The starting design was a helical minibinder of 74 residues, and its target was a bacterial DUF1579 domain-containing protein.

Target sequence: MSADPDLADLKSDARFAKILEEVTRNQKPCANTTENRQFDFWLGEWRVVTTQGETPAGDSKIELILGDCVIQENWTSGGNVGYSGKSYNIYNAALKRWEQYWVDNAGGNIFFYGGLKDGVMDYWTDEIPQPDGKKLKRRLQFIKLSPDTVRQFSRGSNDDGKTWFVEYDFTYNRKK

Starting design: SERRERIERALRELFPELSDEAVEQLVRILASDDDDDDEESQERKLEEAMSLLFAILRIRDPSKLEELREAVME

Computed backbone of the complex, before any changes:
Amino acid sequence: MSADPDLADLKSDARFAKILEEVTRNQKPCANTTENRQFDFWLGEWRVVTTQGETPAGDSKIELILGDCVIQENWTSGGNVGYSGKSYNIYNAALKRWEQYWVDNAGGNIFFYGGLKDGVMDYWTDEIPQPDGKKLKRRLQFIKLSPDTVRQFSRGSNDDGKTWFVEYDFTYNRKK
Amino acid sequence: SERRERIERALRELFPELSDEAVEQLVRILASDDDDDDEESQERKLEEAMSLLFAILRIRDPSKLEELREAVME
Repeated sequence: MSADPDLADLKSDARFAKILEEVTRNQKPCANTTENRQFDFWLGEWRVVTTQGETPAGDSKIELILGDCVIQENWTSGGNVGYSGKSYNIYNAALKRWEQYWVDNAGGNIFFYGGLKDGVMDYWTDEIPQPDGKKLKRRLQFIKLSPDTVRQFSRGSNDDGKTWFVEYDFTYNRKK
Repeated sequence: SERRERIERALRELFPELSDEAVEQLVRILASDDDDDDEESQERKLEEAMSLLFAILRIRDPSKLEELREAVME
């Protein structure tokens, strides 16, 4: 039976301690980076209602995955309709922006990009071709109302952002 | 009522994938008697219904929403 006393001696060396700190930081590159934590207010388990009428819309679980580098949304619609979707939210350090990729069980996907501005996570899409020949732009905002309440407000534009109509307006109420 | 039936018919025609439960819920919102005389109240009801339609279906066609608005406001 052998223990490696040479390893114990190496661990006490200040130069080796600096190497260990660098390795540890590289193993968790996202956990303590300020930009990666900007959207943490959305983490949790939520009961979601329409903002105006407080009508149940669904449930969502928002969690950190992949070493705290990704915020994953797990949406399930209410109303016994079987619709569900997921999104993956990342801070793209190379482009200095937030990005969201949404996918669902109807075969749809949406790509958003943007960032935190004035306390609001403000996402946009590029133009999305529509069947009627129009081109849709979407704007999706997440607004922290309190530690236990988040508003998700989605709008669309058919005229390149000159006028906007409401797509949906949800209030997330934290469970527990 | 004629309004309730008109709204239900529009929902089923515009969004045939809706369940009977979803249609009933949307009709209750859109055909509520509490605020029928007020244009601002009708706009709020329409916005709530649109929010539910996005929750249920991720509606991507604004022209269907405009057709629903016309059915509600008539």

The binder laid its third helix across the target's strands. Its Glu48 hydrogen-bonded to target Thr50 and Thr55, while its Ser51, Phe54 and Ala55 met a patch formed by target Tyr168 and Phe170. In the following loop, binder Arg58 lay against target Tyr83 and Trp102. All structures and binding effects described here were predicted by computation, not measured in a laboratory.

## Step 1: E48H and F54K

With E48H and F54K together, the binder was predicted to bind more weakly than the starting design. Glu48 had hydrogen-bonded to the target's two threonines, and Phe54 had rested on target Tyr168. The variant could not be placed reliably, and either edit might have been responsible.

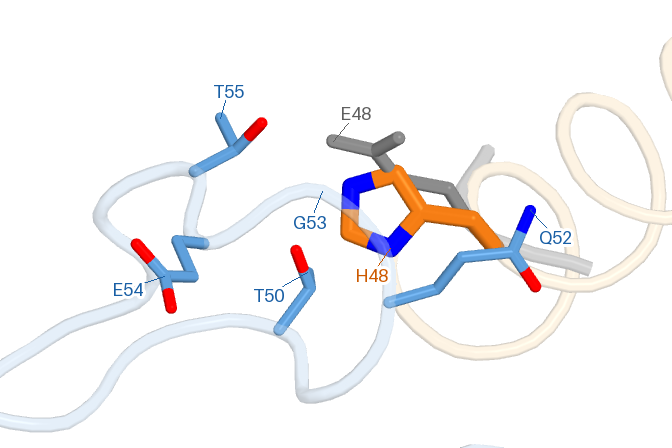
E48H near target Thr50, Gly53 and Thr55, with the variant laid onto the earlier pose, the old side chain gray, the new one orange and target residues blue. Throughout, dashed lines are the polar contacts of just the one model drawn; the description keeps to bonds found in a majority of the models.

## Step 2: I29M and R44Y

The pair I29M and R44Y scored below the starting design. In helix 2, Ile29 had only grazed target Thr55, while Arg44 in helix 3 had leaned on target Gln52. No dependable pose emerged to explain the loss.

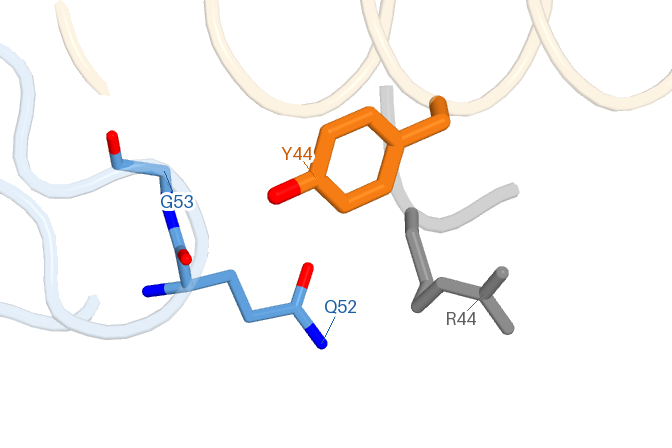
R44Y beside target Gln52 and Gly53.

## Step 3: I56G

I56G was predicted to improve binding, and the variant became the running best. At the end of helix 3, Ile56 had pressed against target Val81, whereas glycine only brushed target Ser77, Val81 and Tyr83. The contacts did not explain the gain, though glycine may have relieved crowding or eased the turn out of the helix.

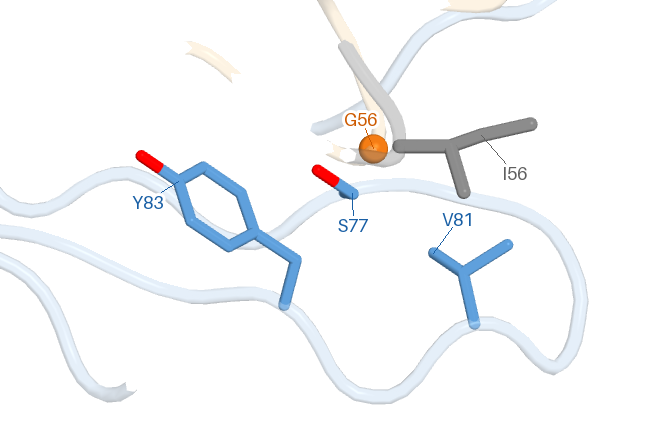
I56G near target Ser77, Val81 and Tyr83.

## Step 4: F54K

When F54K was made alone, computed binding went down sharply. In the running best, the Phe54 ring covered target Glu167 and Tyr168, and with lysine the pose became uncertain. A positive charge might have seemed suited to the glutamate, but a flexible chain probably could not replace the ring's broad face.

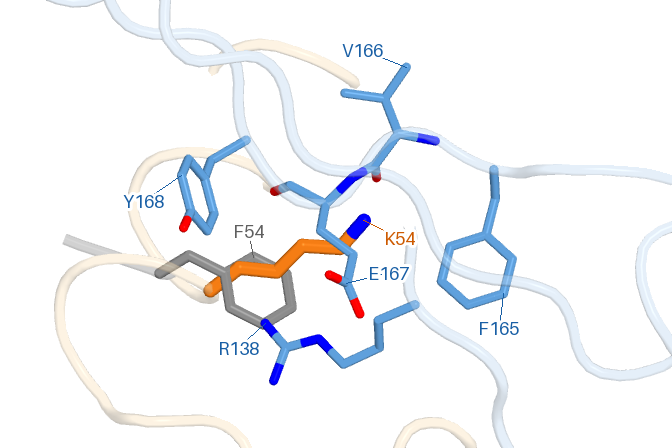
F54K near target Glu167 and Tyr168, with the variant laid onto the earlier pose.

## Step 5: M50L and A55L

The predicted effect of M50L with A55L was strongly negative. Met50 had been marginal, just reaching target Val166 and Glu167. Ala55 had nestled against target Ala57 and Phe170, its backbone hydrogen-bonded to target Ser77. Leucine may have been too large for that space, but the variant had no reliable pose and the two edits were not separated.

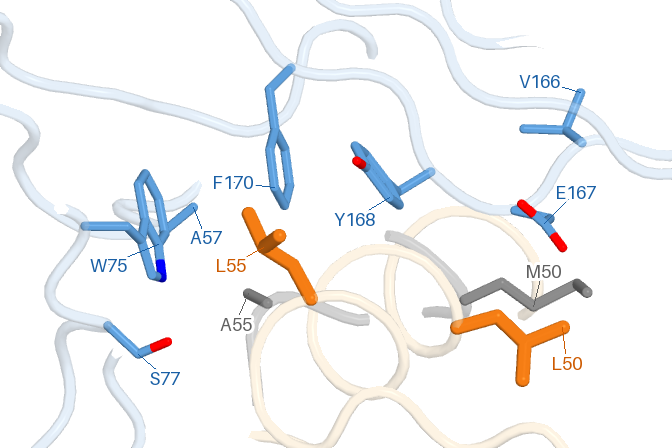
A55L and M50L near target Ala57, Ser77, Val166, Glu167 and Phe170.

## Step 6: F54I

F54I scored far below the running best. The ring's contacts with target Glu167 and Tyr168 gave way to an uncertain pose. Since isoleucine is also hydrophobic, the site appeared to need a flat aromatic shape as well as a nonpolar surface.

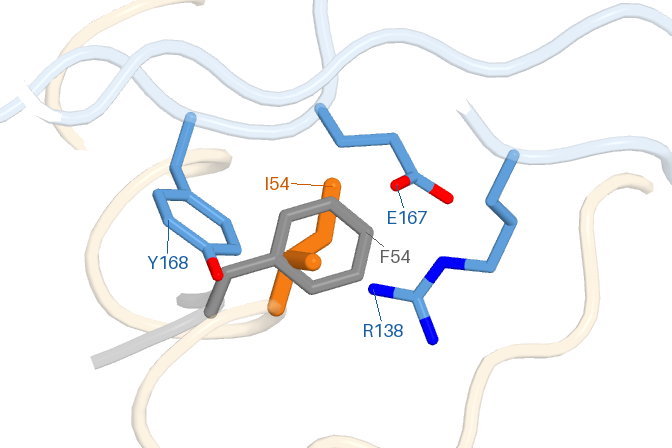
F54I near target Arg138, Glu167 and Tyr168.

## Step 7: E48I

E48I was predicted to impair binding severely. Glu48 had hydrogen-bonded to target Thr50, Thr55 and the backbone of Gly53, and without it the binder could not be positioned with confidence. An isoleucine side chain accepts no hydrogen bonds, so it presumably left this polar cluster without a partner.

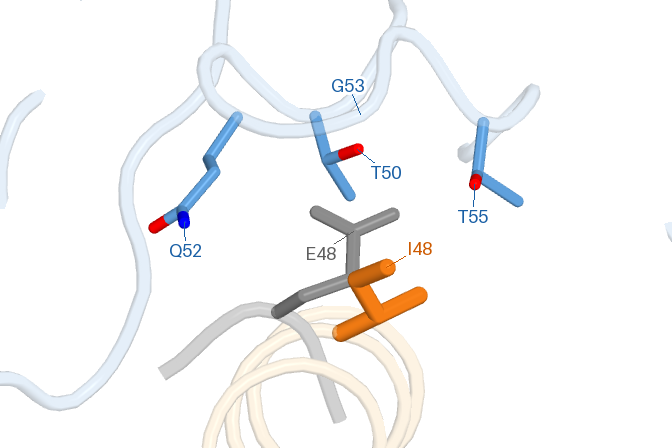
E48I among target Thr50, Gln52, Gly53 and Thr55.

## Step 8: A22D and R44K

Computed binding went up with A22D and R44K, and both were carried forward. Ala22 in helix 2 had made no lasting contact, but aspartate hydrogen-bonded to the backbone of target Asn80. Lys44 still lay against target Gln52 and now bonded to it through its own backbone. Either new link to the target's loops could have helped.

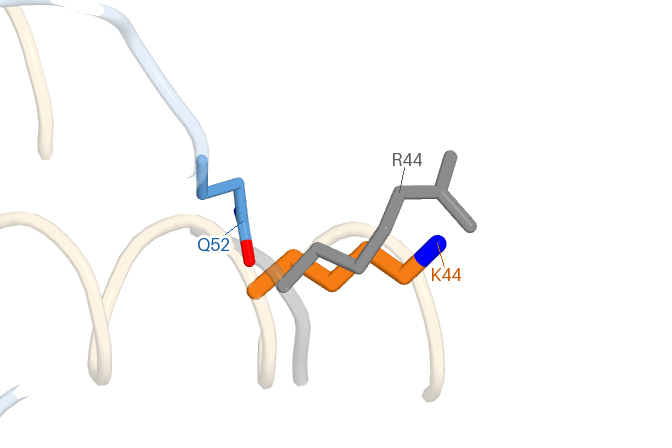
R44K beside target Gln52.

## Step 9: S63E

The S63E variant was predicted to bind more weakly. Ser63 in helix 4 had no stable partner, whereas glutamate brought a negative charge near target Asp132. Binder Pro62 also left target Gln130, and the Lys44 backbone bond disappeared. Repulsion may have contributed, although the disturbance reached well beyond the edit.

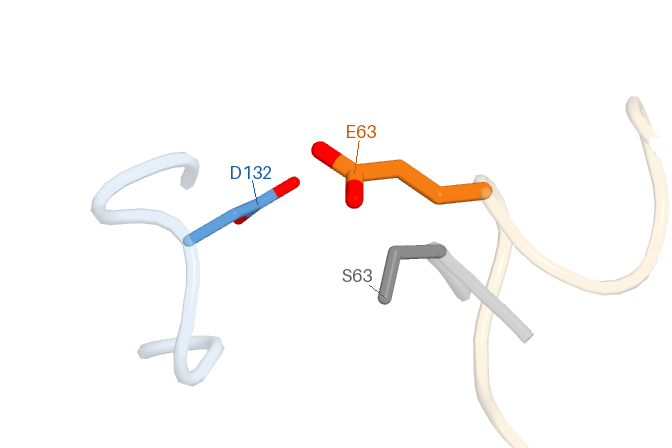
S63E near target Asp132.

## Step 10: E47A and E48D

Together, E47A and E48D had a negative predicted effect. Alanine gave up Glu47's contact with target Val166. Asp48 kept the bonds to target Thr50 and the Gly53 backbone but lost the one to Thr55, as if the shorter acid could not span the cluster. The cost could not be assigned to either edit alone.

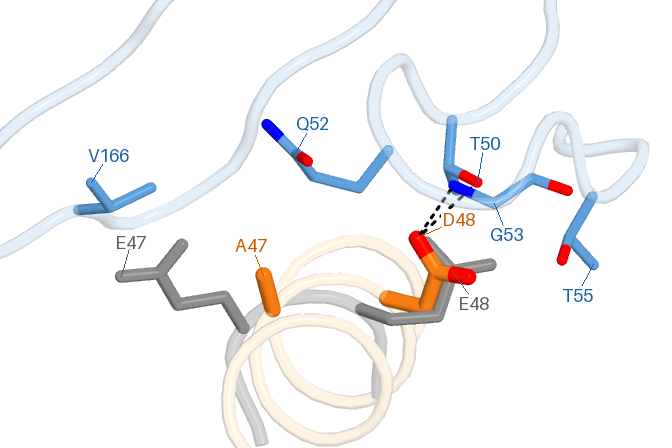
E48D and E47A near target Thr50, Gly53, Thr55 and Val166.

## Step 11: F54Y

F54Y scored below the running best. Tyrosine stayed on target Tyr168 but lost Glu167, and its hydroxyl found no hydrogen bond. Binder Ala55 also slipped off target Ala57, and Glu48 lost its bond to target Gly53. Keeping a ring seemed to limit the damage, but the added hydroxyl apparently upset the seating of the helix.

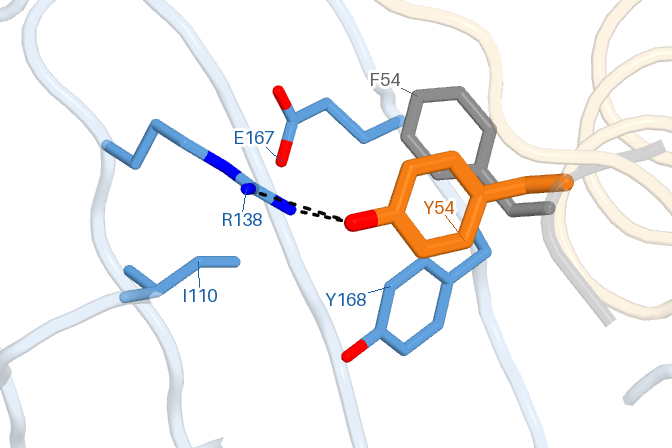
F54Y near target Arg138, Glu167 and Tyr168.

## Step 12: L57F

With L57F, the binder was predicted to bind much more tightly, and this became the running best. In the loop after helix 3, Leu57 had touched target Val81, while phenylalanine settled against target Tyr83 and Ala106. Binder Arg58 gained contact with target Trp75 and a backbone bond to Tyr83, and binder Ser51 met target Thr50. The larger ring probably found a better aromatic fit and steadied its neighbours.

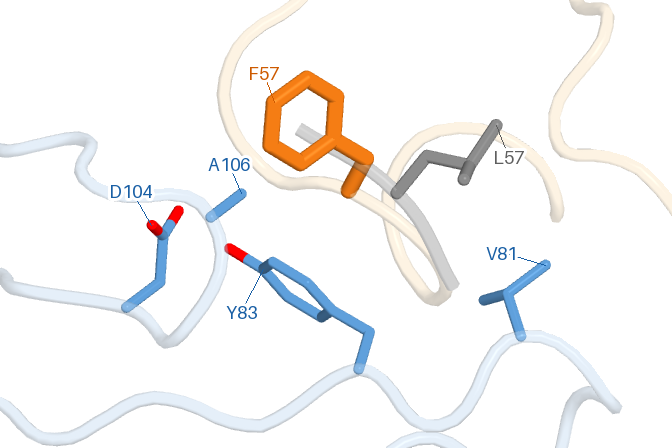
L57F near target Val81, Tyr83 and Ala106.

## Step 13: K44A and P62Y

K44A with P62Y left computed binding about the same, and neither was kept. Ala44 all but lost target Gln52. Pro62 had rested on target Gln130 and Leu136, whereas tyrosine lay against Leu136, Phe165 and Glu167 and hydrogen-bonded to the glutamate. The binder shifted, gaining contacts with target Gly79 and Asn80 while Glu48 lost its bonds to target Thr50 and Gly53. Gains and losses may have cancelled.

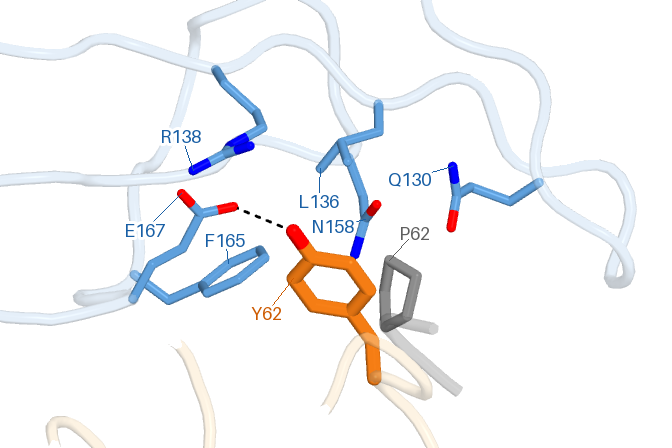
P62Y near target Gln130, Leu136, Phe165 and Glu167.

## Step 14: E17Y

Computed binding fell steeply with E17Y. Glu17, in a binder loop, had only skimmed target Val81, and tyrosine made no persistent contact. Binder Phe57, however, lost its hold on target Tyr83 and Ala106, which suggested that the edit did its harm indirectly.

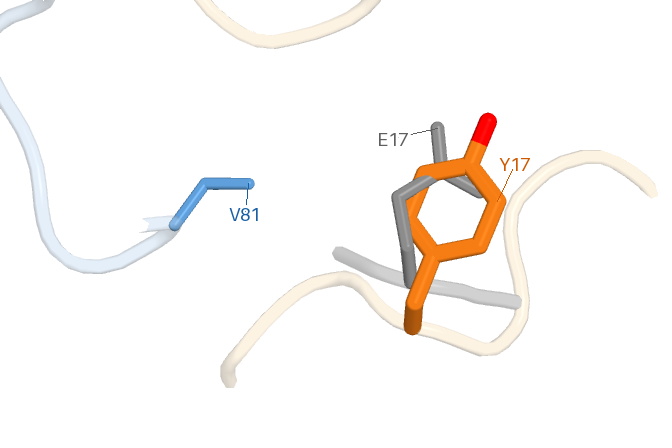
E17Y near target Val81.

## Step 15: P62K

P62K scored about level with the running best and was not retained. Lysine exchanged proline's contacts with target Gln130 and Leu136 for a hydrogen bond to target Asn158. Helix 2 gained contacts while helix 3 lost some. This position at the edge of the interface seemed to accept quite different side chains.

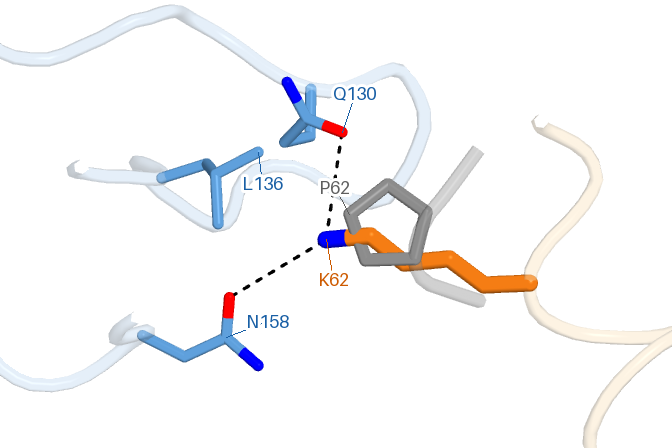
P62K near target Gln130, Leu136 and Asn158.

## Step 16: R58G

R58G was predicted to weaken binding greatly. Arg58 had lain among target Trp75, Tyr83, Trp102 and Tyr168, with its backbone bonded to Tyr83 and Arg138. Glycine kept only a faint contact with Tyr83. Arginine's long chain and flat, charged tip suit aromatic surroundings, and removing them probably emptied the site and loosened the loop.

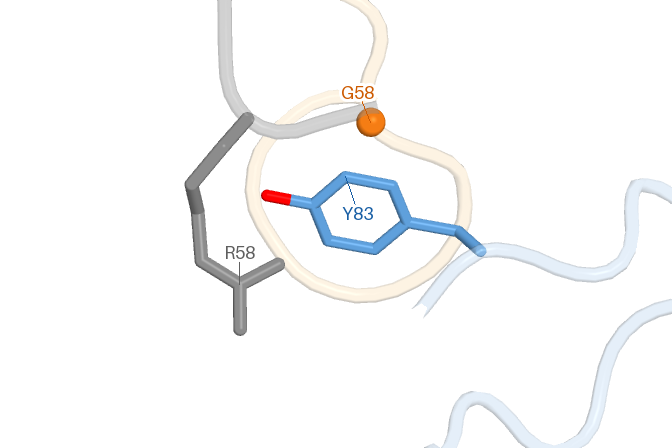
R58G near target Tyr83, with the earlier binder laid onto the new pose.

## Step 17: A55G

The predicted effect of A55G was large and negative. Ala55 had fitted against target Ala57 and Phe170, with backbone bonds to Trp75 and Ser77. Glycine lost these close interactions, and binder Phe54 came off target Tyr168. The methyl group likely filled a small hollow, and a glycine next to Gly56 may also have destabilized the end of the helix.

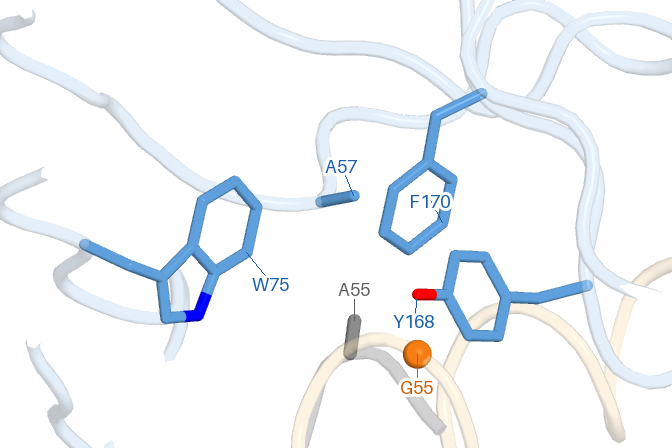
A55G near target Ala57, Trp75, Tyr168 and Phe170.

## Step 18: S63E

S63E, now made in the design carrying Phe57, was predicted to impair binding. Ser63 had lightly touched target Asp132, but glutamate held no steady contact. The binder shifted, and Lys44 and Glu48 lost their bonds to target Gln52 and Gly53, respectively. No close pairing of like charges appeared this time, so direct repulsion could not readily explain both results at this position.

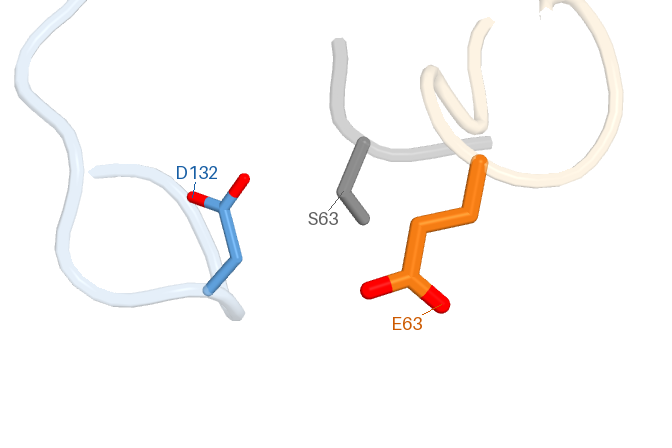
S63E in the vicinity of target Asp132.

## The resulting design

The best design overall came from step 12 and carried A22D, R44K, I56G and L57F. It was predicted to bind much more tightly than the starting design, with a confidently modelled interface.

Final sequence: SERRERIERALRELFPELSDEDVEQLVRILASDDDDDDEESQEKKLEEAMSLLFAGFRIRDPSKLEELREAVME

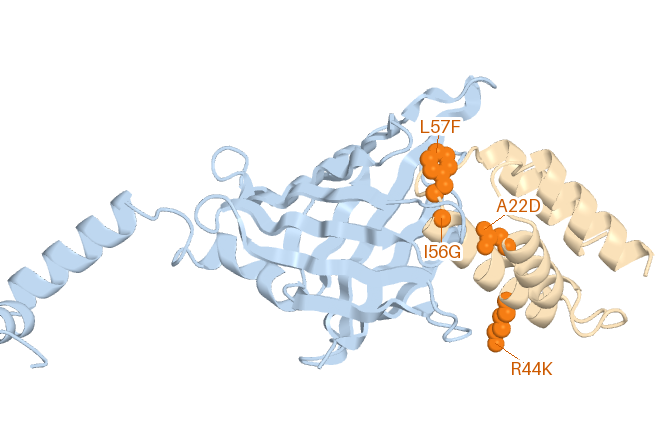
The whole final complex, with the target pale blue, the binder pale orange and the side chains that differ from the start shown as orange spheres.

## What this target wants

The predictions favored an interface carried by helix 3 and the loop after it. They called for glutamate at binder position 48 to bridge target Thr50, Gly53 and Thr55, phenylalanine at 54 over target Tyr168, and alanine at 55 against target Phe170. Glycine was preferred to isoleucine at 56, and phenylalanine to leucine at 57, beside target Tyr83. Arginine at 58 filled the target's aromatic cluster. At the rim, Asp22 and Lys44 were favored as a pair, while position 62 appeared tolerant.

The predictions argued against a nonpolar residue at 48, lysine, isoleucine or even tyrosine at 54, and glycine at 55 or 58. Extra bulk at 55 was also suspect, though never tested alone. Tyrosine at 17 and glutamate at 63 were disfavored as well, even though the residues they replaced made little contact with the target.